# An antibody Fv against a Roadblock/LAMTOR2 domain

The target is a bacterial Roadblock/LAMTOR2 domain-containing protein. The site spans an N-terminal helix, neighbouring strands and several loops, where acidic side chains mix with nonpolar ones. Every structure and binding effect here is a model's prediction, and none has been measured.

Target sequence: MKELFDDILSLEDVHGIVVSSHEGEILFSEPSLETDTALPLFIRTLGTVREADMLFEKSRIYVRRTDTGYLVVLLGLFASGAMLRLHVDMVLPSLKDRGKGKGLRSLFRRNK

Starting Fv: VH: QVQLKESGPGLVAPSQSLSITCTVSGFSLTSFGVNWVRQPPGKGLEWLGMIRSSGTAHYNSALKSRLSISKDNSKSQVFLKMNSLHTDDTARYYCARVYRRSLDYWGQGTTLTVSS VL: DIQMTQSPASLSASVGETVTITCRASGNVYQLVAWYQQKQGKSPQLLVYYYSTLADGVPSRFSGSGSGTQYSLKINSLQPEDFGSYYCQHAYEPPFTFGGGTKLEIK

In silico complex, binder last:
């Protein structure tokens, strides 16, 4: 299942990736997050934002709303937005609600 | 299979310039960045700089005025140039490939001695 | 620029012991930390990236941990092939500085 994001994580200037519920529950991250991360709070402020490429003083965050939450990509300042969006579009179909009996959480269970 | 190999002059006099070539195989310089790292005898690793797949370079702040990194994608070569050499620049020089914010493959390194 | 302060500078241990090497970053590196092993006369080799993910082929007796500015490499049940030098590096924003290194020797 980590293979799902391998192409995104292999792009230059991608610092990490986070998958959450709309309410900010973290379902997956690579690298693994600290327990006191501010990401759940940040995600709750997104509301109905469908897509955003946000520039901060020393970082950049790309966000895409999905059927079940958000895909959040942590970036350095020199990341290519066009290449990132292309690779995100390729992954989105695998993040849709799987329907009966299975949720997004089953994609991110790891034997480790 | 991924390989990197450094080639340089070996011995250079003080105040002259260094030019080292990193030749890569098994991957494309249009897809992966490369870093330069040196190690003086008996000492630790020092990051010198990098070149991104895009061709943008970044340098060690203390050495920036003396360093230049460039590449030729079609020849699979990355170039390190350093001006105004001092005896303190004596070291083993490595190039290494970037993967997932780390250096996963390293060349064997080439030794530079700066001596009169 | 972020500096990496690595300790101890040298360490003596016996086969079968457990050791821990630490790095402190002068600012937050957001878990973008790598660890390398260098055996004498050889090039460095990647052990850990993303602070805790083992590179391919690295034995499970190695583990990385940390958060914020504090990171550690732990080696359980030392083997003869584990002796050598170890370096941390951050990979947040350039320059990607290394720690000063730890020389791990046979006791």
């Amino acid at each position: 299942m980590k293979e799902l994001f391998d192409d995104i994580l292999s792009l230059e200037d991608v610092h990490g990736i986070v998958v959450s519920s709309h309410e900010g529950e973290i379902l997956f991250s690579e690298p693994s997050l600290e327990t006191d991360t501010a990401l759940p709070l940040f995600i709750r402020t997104l509301g109905t934002v469908r897509e955003a490429d946000m520039l901060f003083e020393k970082s950049r965050i790309y966000v895409r709303r999905t059927d079940t939450g958000y895909l959040v990509v942590l970036l350095g300042l020199f990341a290519s937005g066009a290449m990132l969006r292309l690779h995100v579009d390729m992954v989105l179909p695998s993040l849709k609600d799987r329907g009966k009996g299975k949720g997004l959480r089953s994609l991110f269970r790891r034997n480790k | 299979q991924v390989q990197l190999k450094e080639s340089g002059p070996g011995l250079v006099a003080p105040s002259q310039s260094l030019s080292i070539t990193c030749t890569v195989s098994g991957f494309s310089l249009t897809s992966f960045g490369v870093n330069w790292v040196r190690q003086p005898p008996g000492k630790g690793l020092e990051w010198l700089g990098m070149i991104r797949s895009s061709g943008t370079a970044h340098y060690n702040s203390a050495l920036k005025s003396r360093l230049s990194i460039s590449k030729d994608n079609s020849k699979s070569q990355v170039f390190l140039k350093m001006n105004s050499l001092h005896t303190d620049d004596t070291a083993r020089y490595y190039c290494a490939r970037v993967y997932r914010r780390s250096l996963d493959y390293w060349g064997q390194g080439t030794t530079l001695t700066v001596s009169s | 620029d972020i500096q990496m302060t690595q300790s101890p500078a040298s360490l003596s241990a016996s086969v079968g012991e457990t050791v821990t090497i630490t790095c402190r970053a002068s600012g937050n590196v957001y878990q973008l930390v790598a660890w390398y092993q260098q055996k004498q006369g050889k090039s460095p080799q990647l052990l850990v990236y993303y602070y805790s993910t083992l590179a391919d082929g690295v034995p499970s007796r190695f583990s990385g941990s940390g958060s914020g500015t504090q990171y550690s490499l732990k080696i359980n049940s030392l083997q003869p092939e584990d002796f050598g030098s170890y370096y941390c590096q951050h990979a947040y924003e350039p320059p990607f500085t290394f720690g000063g290194g730890t020389k791990l020797e046979i006791k």

Residues are numbered sequentially along each chain. Antibody residues are marked VH or VL, and all others belong to the target. Each trial mutates the best design so far, called the template.

## The Glu12 loop and the His15 strand

VH Ser53 in CDR-H2 hydrogen-bonds to Glu12. In CDR-L1, VL Tyr30 grazes Pro31 and VL Leu32 rests against His15. If the template acquires VH Ser53→Thr + VL Tyr30→Met + VL Leu32→Val, which way does binding move? Sharply downward, most likely, with no reliable complex predicted. Branching near the backbone may crowd Glu12, or valine may fall short of His15, but the mutations cannot be judged separately.

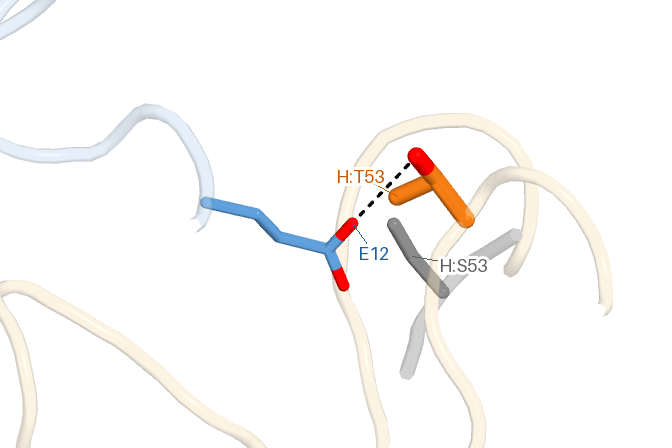
VH Ser53→Thr beside Glu12, with the old side chain gray, the new one orange and target residues blue. Only one of the repeated predictions is pictured each time, with dashes for its possible hydrogen bonds; the text follows the consensus of the predictions, so the two can differ.

VL Glu93 in CDR-L3 only brushes His15, Gly76 and Leu77. Does VL Glu93→Val leave binding increased, decreased or unchanged? Increased, by prediction, and Val93 joins the template. The valine just grazes Lys58, while VH Arg52 gains a salt bridge to Glu12 and VH Tyr99 loses its hydrogen bond to Asp6. Removing a negative charge near an acidic surface plausibly helps.

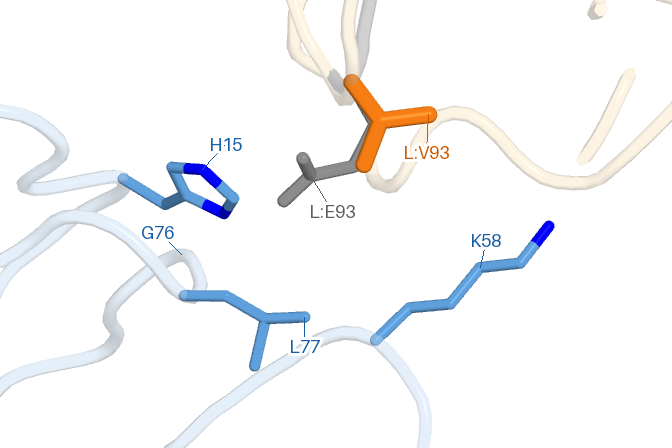
VL Glu93→Val with His15, Lys58, Gly76 and Leu77.

VH Arg52 in CDR-H2 lies against Glu12 and Phe78 and forms salt bridges with Glu12 and Asp13. Does VH Arg52→Asn help or hurt? It is predicted to hurt badly, leaving the placement of the Fv uncertain. Short, neutral asparagine probably can neither reach these carboxylates nor offset their charge.

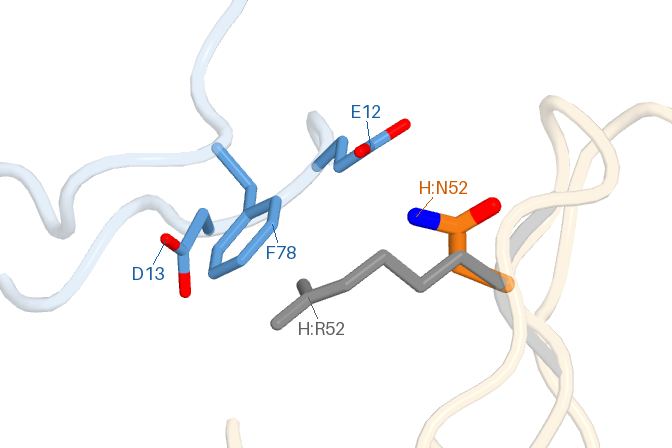
VH Arg52→Asn, laid onto the template's pose, with Glu12, Asp13 and Phe78.

## The Asp6 helix and the surface around Pro31

VH Arg100 in CDR-H3 pairs with Asp6 and leans on Leu9. VL Tyr50 in CDR-L2 covers Glu30 and Pro31, and the framework residue VL Tyr49 skims Glu30. Where would VH Arg100→Asn + VL Tyr49→Arg + VL Tyr50→Asn take binding? Far downward, in the model, which finds no convincing pose. Giving up a salt bridge and an aromatic surface together could explain this, though neither loss is isolated.

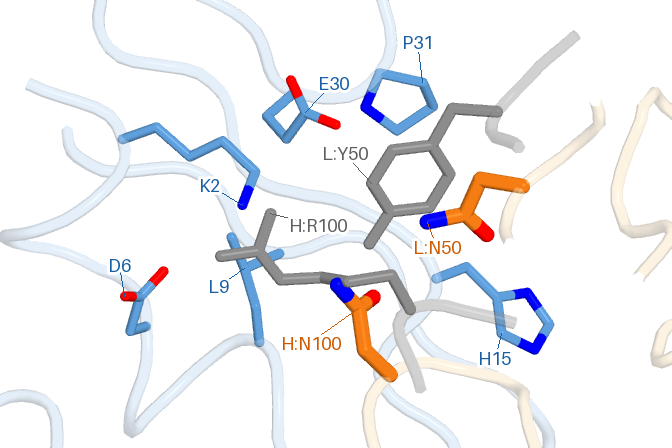
VH Arg100→Asn and VL Tyr50→Asn with Asp6, Leu9, Glu30 and Pro31.

VL Gln31 in CDR-L1 lightly touches Pro31, Ser32 and Glu34, while VH Arg100 and VL Tyr50 hold the contacts just described. How would you classify the effect of VH Arg100→Tyr + VL Gln31→Asn + VL Tyr50→Phe? As a large predicted decrease, with no dependable docking. Keeping a ring at VL 50 is not enough in this combination. The missing charge beside Asp6 is a suspect shared with the previous trial, but the other mutations may contribute.

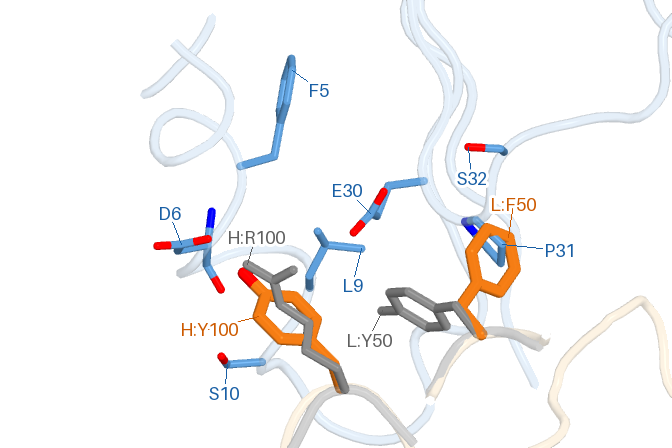
VH Arg100→Tyr and VL Tyr50→Phe, laid onto the template's pose, with Asp6, Leu9, Glu30 and Pro31.

VL Tyr51 in CDR-L2 sits against Pro31 and Ser32 and hydrogen-bonds to Glu34 and the Ser32 backbone. Is VL Tyr51→Trp a help or a hindrance? A severe hindrance, the prediction says, and the complex is no longer well defined. Tryptophan is aromatic too, but it is wider and lacks the hydroxyl that probably ties tyrosine to this loop.

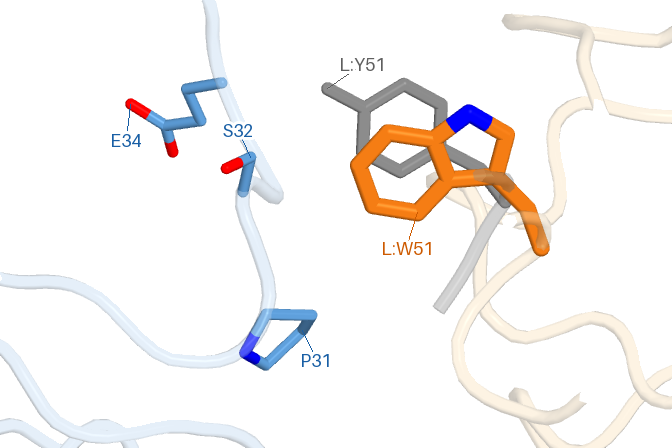
VL Tyr51→Trp with Pro31, Ser32 and Glu34.

VL Leu32 rests against His15. With VL Leu32→Phe alone, which direction does binding take? Steeply downward, most likely, as the model cannot settle on a pose. A rigid ring may not fit where leucine does. Since the earlier combination containing valine also fared poorly, shape may matter here as well as hydrophobicity.

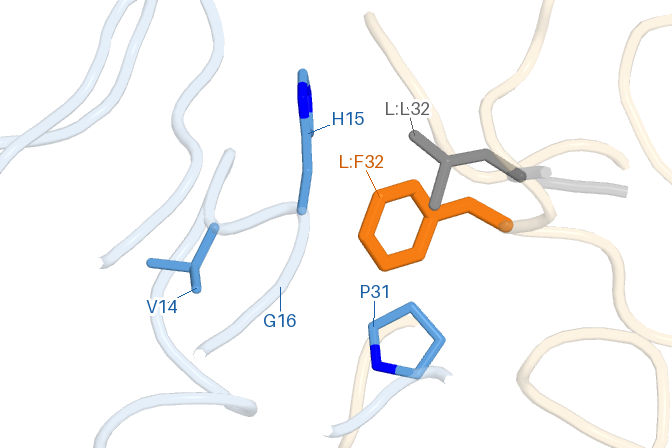
VL Leu32→Phe with Val14, His15, Gly16 and Pro31.

## The acidic residues and their nonpolar neighbours

VH Arg52 touches Phe78 as well as pairing with Glu12 and Asp13. Is binding increased, decreased or unchanged by VH Arg52→Tyr? Greatly decreased, in the computation, with no trustworthy arrangement of the partners. A ring could in principle meet Phe78, but tyrosine, like asparagine, offers no positive charge to the acidic loop.

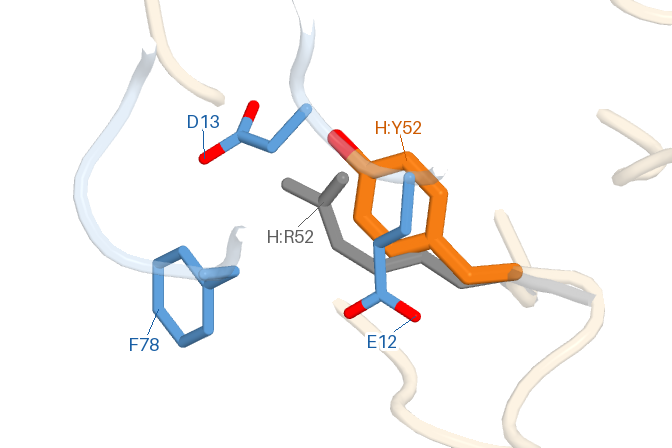
VH Arg52→Tyr, laid onto the template's pose, with Glu12, Asp13 and Phe78.

VL Tyr50 lies across Glu30 and Pro31. Does VL Tyr50→Leu by itself help or hurt? It is expected to hurt greatly, and no clear binding mode emerges. Aromatic faces often stack well on proline, which leucine cannot imitate. Whether the hydroxyl also matters remains open, because phenylalanine came only with other mutations.

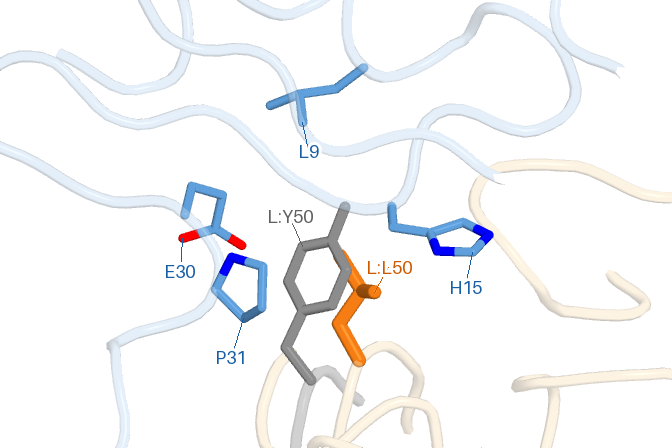
VL Tyr50→Leu with Leu9, His15, Glu30 and Pro31.

VH Ser31 in CDR-H1 has no steady contact with the target. If the template takes on VH Ser31→His, where does binding go? A long way down, by prediction, and the pose becomes unreliable. The contacts do not explain this, although a bulky ring might crowd the target or disturb the CDR.

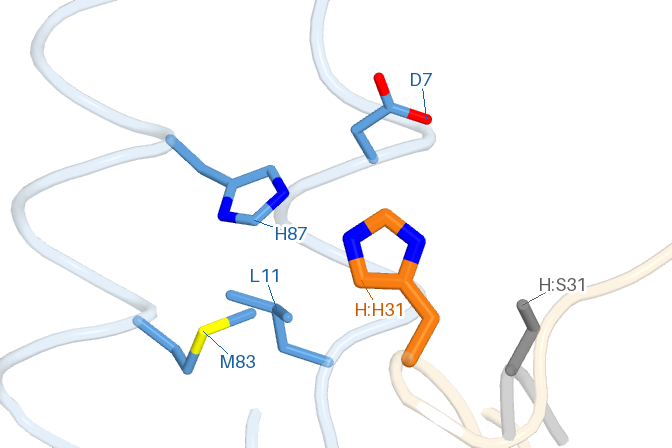
VH Ser31→His with Asp7, Leu11, Met83 and His87.

In the current template, VH Ser53 only grazes Glu12. Would you class binding after VH Ser53→Tyr as increased, decreased or unchanged? Heavily decreased, according to the model, which yields no credible complex. Tyrosine keeps a hydroxyl but carries it much farther out. Together with the earlier threonine combination, this suggests little spare room beside Glu12.

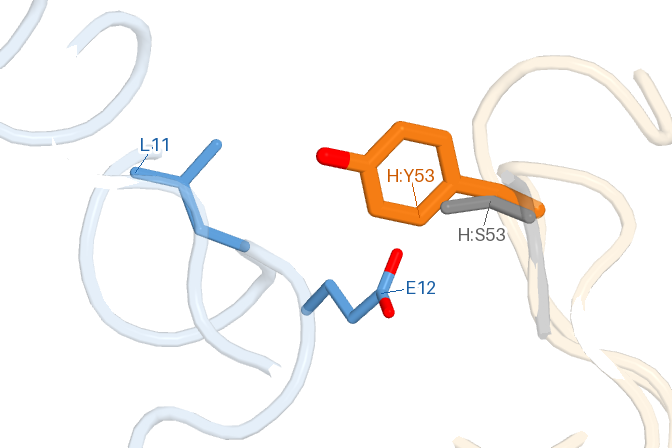
VH Ser53→Tyr, laid onto the template's pose, with Leu11 and Glu12.

VH Tyr99 in CDR-H3 now makes no lasting target contact. Does VH Tyr99→Arg help or hurt? It is predicted to help, and Arg99 is carried forward. The arginine forms a salt bridge with Asp6 and lies against Ser10, hydrogen-bonding to it. A long, positive side chain seems well suited to this exposed acidic helix.

Nearby contacts shift as well. The VH Gly33 backbone bonds to Glu12, VL Gln31 settles against Pro31, and VH Arg101 trades a hydrogen bond to His15 for packing. VH Arg52 loses its salt bridge to Glu12.

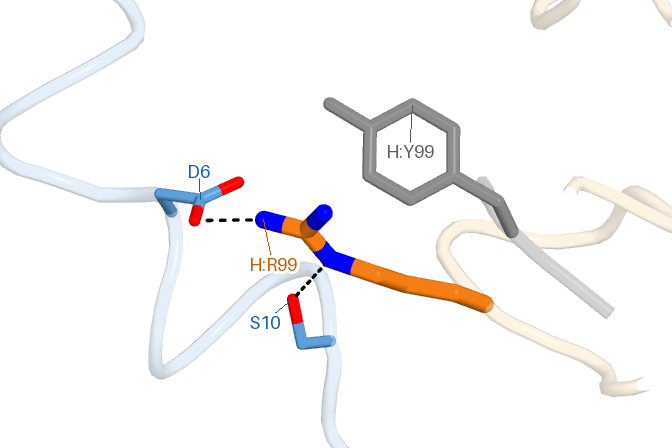
VH Tyr99→Arg with Asp6 and Ser10.

## Across the site, from Glu12 to Glu34

VL Gln31 now meets Pro31 and hydrogen-bonds to Glu34 and the Ser32 backbone. VL Leu32 touches His15, and VL Tyr49 skims Glu30. Which way would VL Gln31→Leu + VL Leu32→Asn + VL Tyr49→Lys move binding? Strongly downward, most likely, with the docking left in doubt. Leucine cannot make glutamine's side-chain hydrogen bonds, and asparagine offers His15 less nonpolar surface, but no single mutation can be blamed.

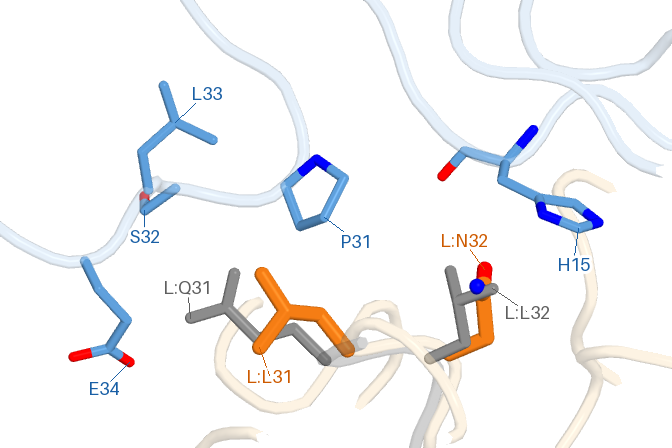
VL Gln31→Leu and VL Leu32→Asn with His15, Pro31, Ser32 and Glu34.

VH Arg52 still lies against Glu12 and Phe78 and pairs with Asp13. Is binding increased, decreased or unchanged with VH Arg52→Leu? Much decreased, the model predicts, and it cannot place the Fv with any certainty. Small polar, aromatic and aliphatic replacements have now fared alike, which points to a need for arginine's charge and reach.

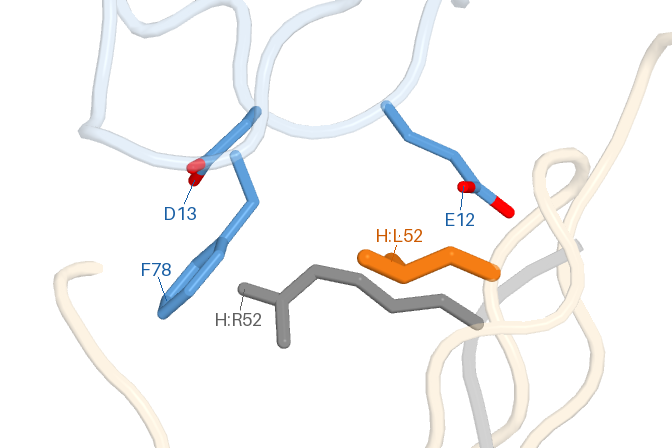
VH Arg52→Leu with Glu12, Asp13 and Phe78.

In CDR-H1, VH Ser31 has no steady contact and the VH Gly33 backbone bonds to Glu12. In CDR-H3, VH Arg101 pairs with Asp13 and rests on His15. Does VH Ser31→Thr + VH Gly33→Ser + VH Arg101→Lys help or hurt? It helps, by prediction, and all three enter the template.

VH Lys101 keeps arginine's contacts, VH Thr31 still has no steady partner, and VH Ser33 merely brushes Glu12. VH Arg52 regains its salt bridge to Glu12, and the VL Gly68 backbone bonds to Glu34. These modest substitutions may seat the Fv better, though the credit cannot be divided among them.

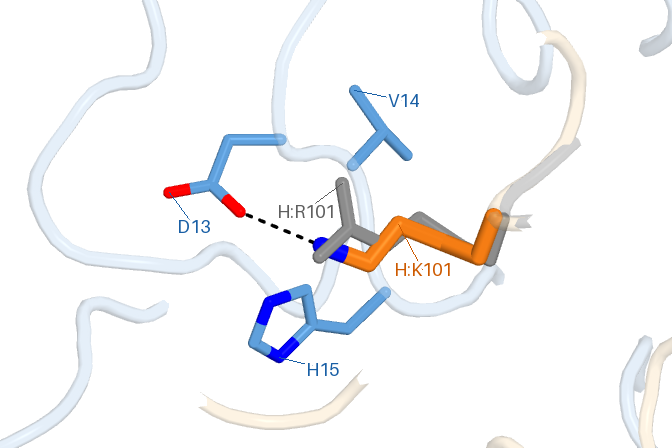
VH Arg101→Lys with Asp13, Val14 and His15.

VL Tyr92 in CDR-L3 lies against His15. Should the template acquire VL Tyr92→Gln, where would binding head? Downward, most likely, so the tyrosine stays. Glutamine hardly reaches His15, and packing is lost between VL Gln31 and Pro31 and between VL Tyr51 and Ser32. VH Lys101 gains a hydrogen bond to His15, but this apparently does not replace the support of a broad ring.

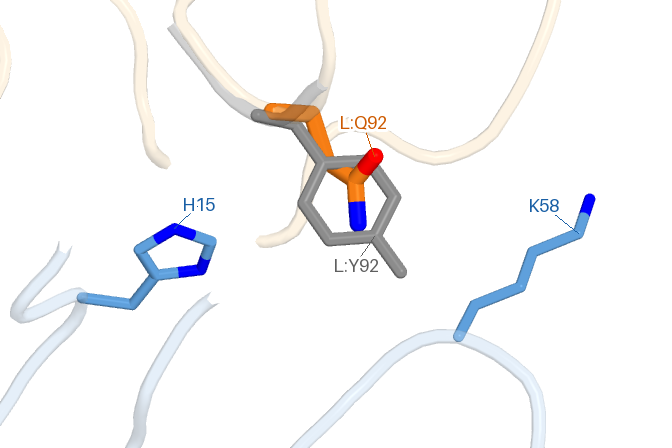
VL Tyr92→Gln with His15 and Lys58.

VL Thr53 in CDR-L2 hydrogen-bonds to Glu30. Does VL Thr53→Gln leave binding increased, decreased or unchanged? Greatly decreased, in the prediction. Glutamine lies against Glu30 and hydrogen-bonds to Lys2, while VL Gln31 and VL Tyr51 lose their bonds to the Ser32 backbone. The longer side chain may nudge VL away from that loop, so a new contact comes at the cost of established ones.

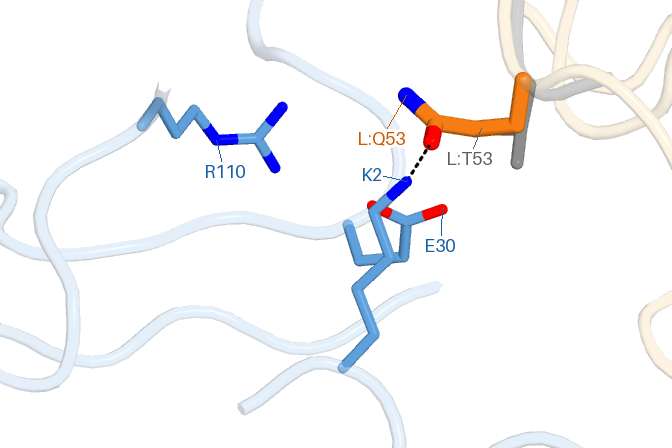
VL Thr53→Gln with Lys2, Glu30 and Arg110.

## The interface as a whole

The best design carries VL Glu93→Val + VH Tyr99→Arg + VH Ser31→Thr + VH Gly33→Ser + VH Arg101→Lys. It is predicted to bind far better than the starting Fv, with a confidently modelled interface.

Final sequence: VH: QVQLKESGPGLVAPSQSLSITCTVSGFSLTTFSVNWVRQPPGKGLEWLGMIRSSGTAHYNSALKSRLSISKDNSKSQVFLKMNSLHTDDTARYYCARVRRKSLDYWGQGTTLTVSS VL: DIQMTQSPASLSASVGETVTITCRASGNVYQLVAWYQQKQGKSPQLLVYYYSTLADGVPSRFSGSGSGTQYSLKINSLQPEDFGSYYCQHAYVPPFTFGGGTKLEIK

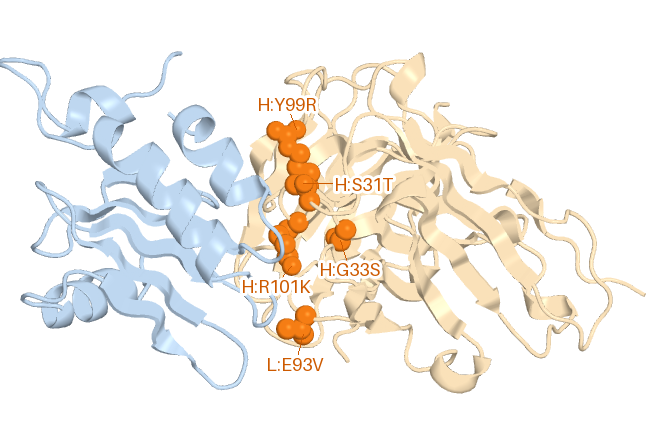
The final complex, with the target pale blue, the binder pale orange and side chains that differ from the start as orange spheres.

The predictions favor long, positive side chains facing the target's acids. VH Arg52 engages Glu12 while touching Phe78, alongside VH His58. VH Arg99 and VH Arg100 converge on Asp6, and VH Lys101 meets Asp13. Small residues seem to suit VH 31 and VH 53, and valine is preferred to glutamate at VL 93.

The rest of the site appears to want close shape matching and well-placed hydrogen bonds. VL Leu32 and VL Tyr92 cover His15, while VL Tyr50 and VL Tyr51 cover Pro31. VL Gln31 and VL Tyr51 hold the Ser32 backbone, short VL Thr53 bonds to Glu30, and framework residues VL Ser67 and VL Gly68 meet Glu34.

The modelled results argue against neutral residues at VH 52, against giving up the rings at VL 50 and VL 92, and against added bulk at VL 32, VL 51 and VL 53 or rings at VH 31 and VH 53. They favor preserving this fit and supplying positive charge where a carboxylate is within reach.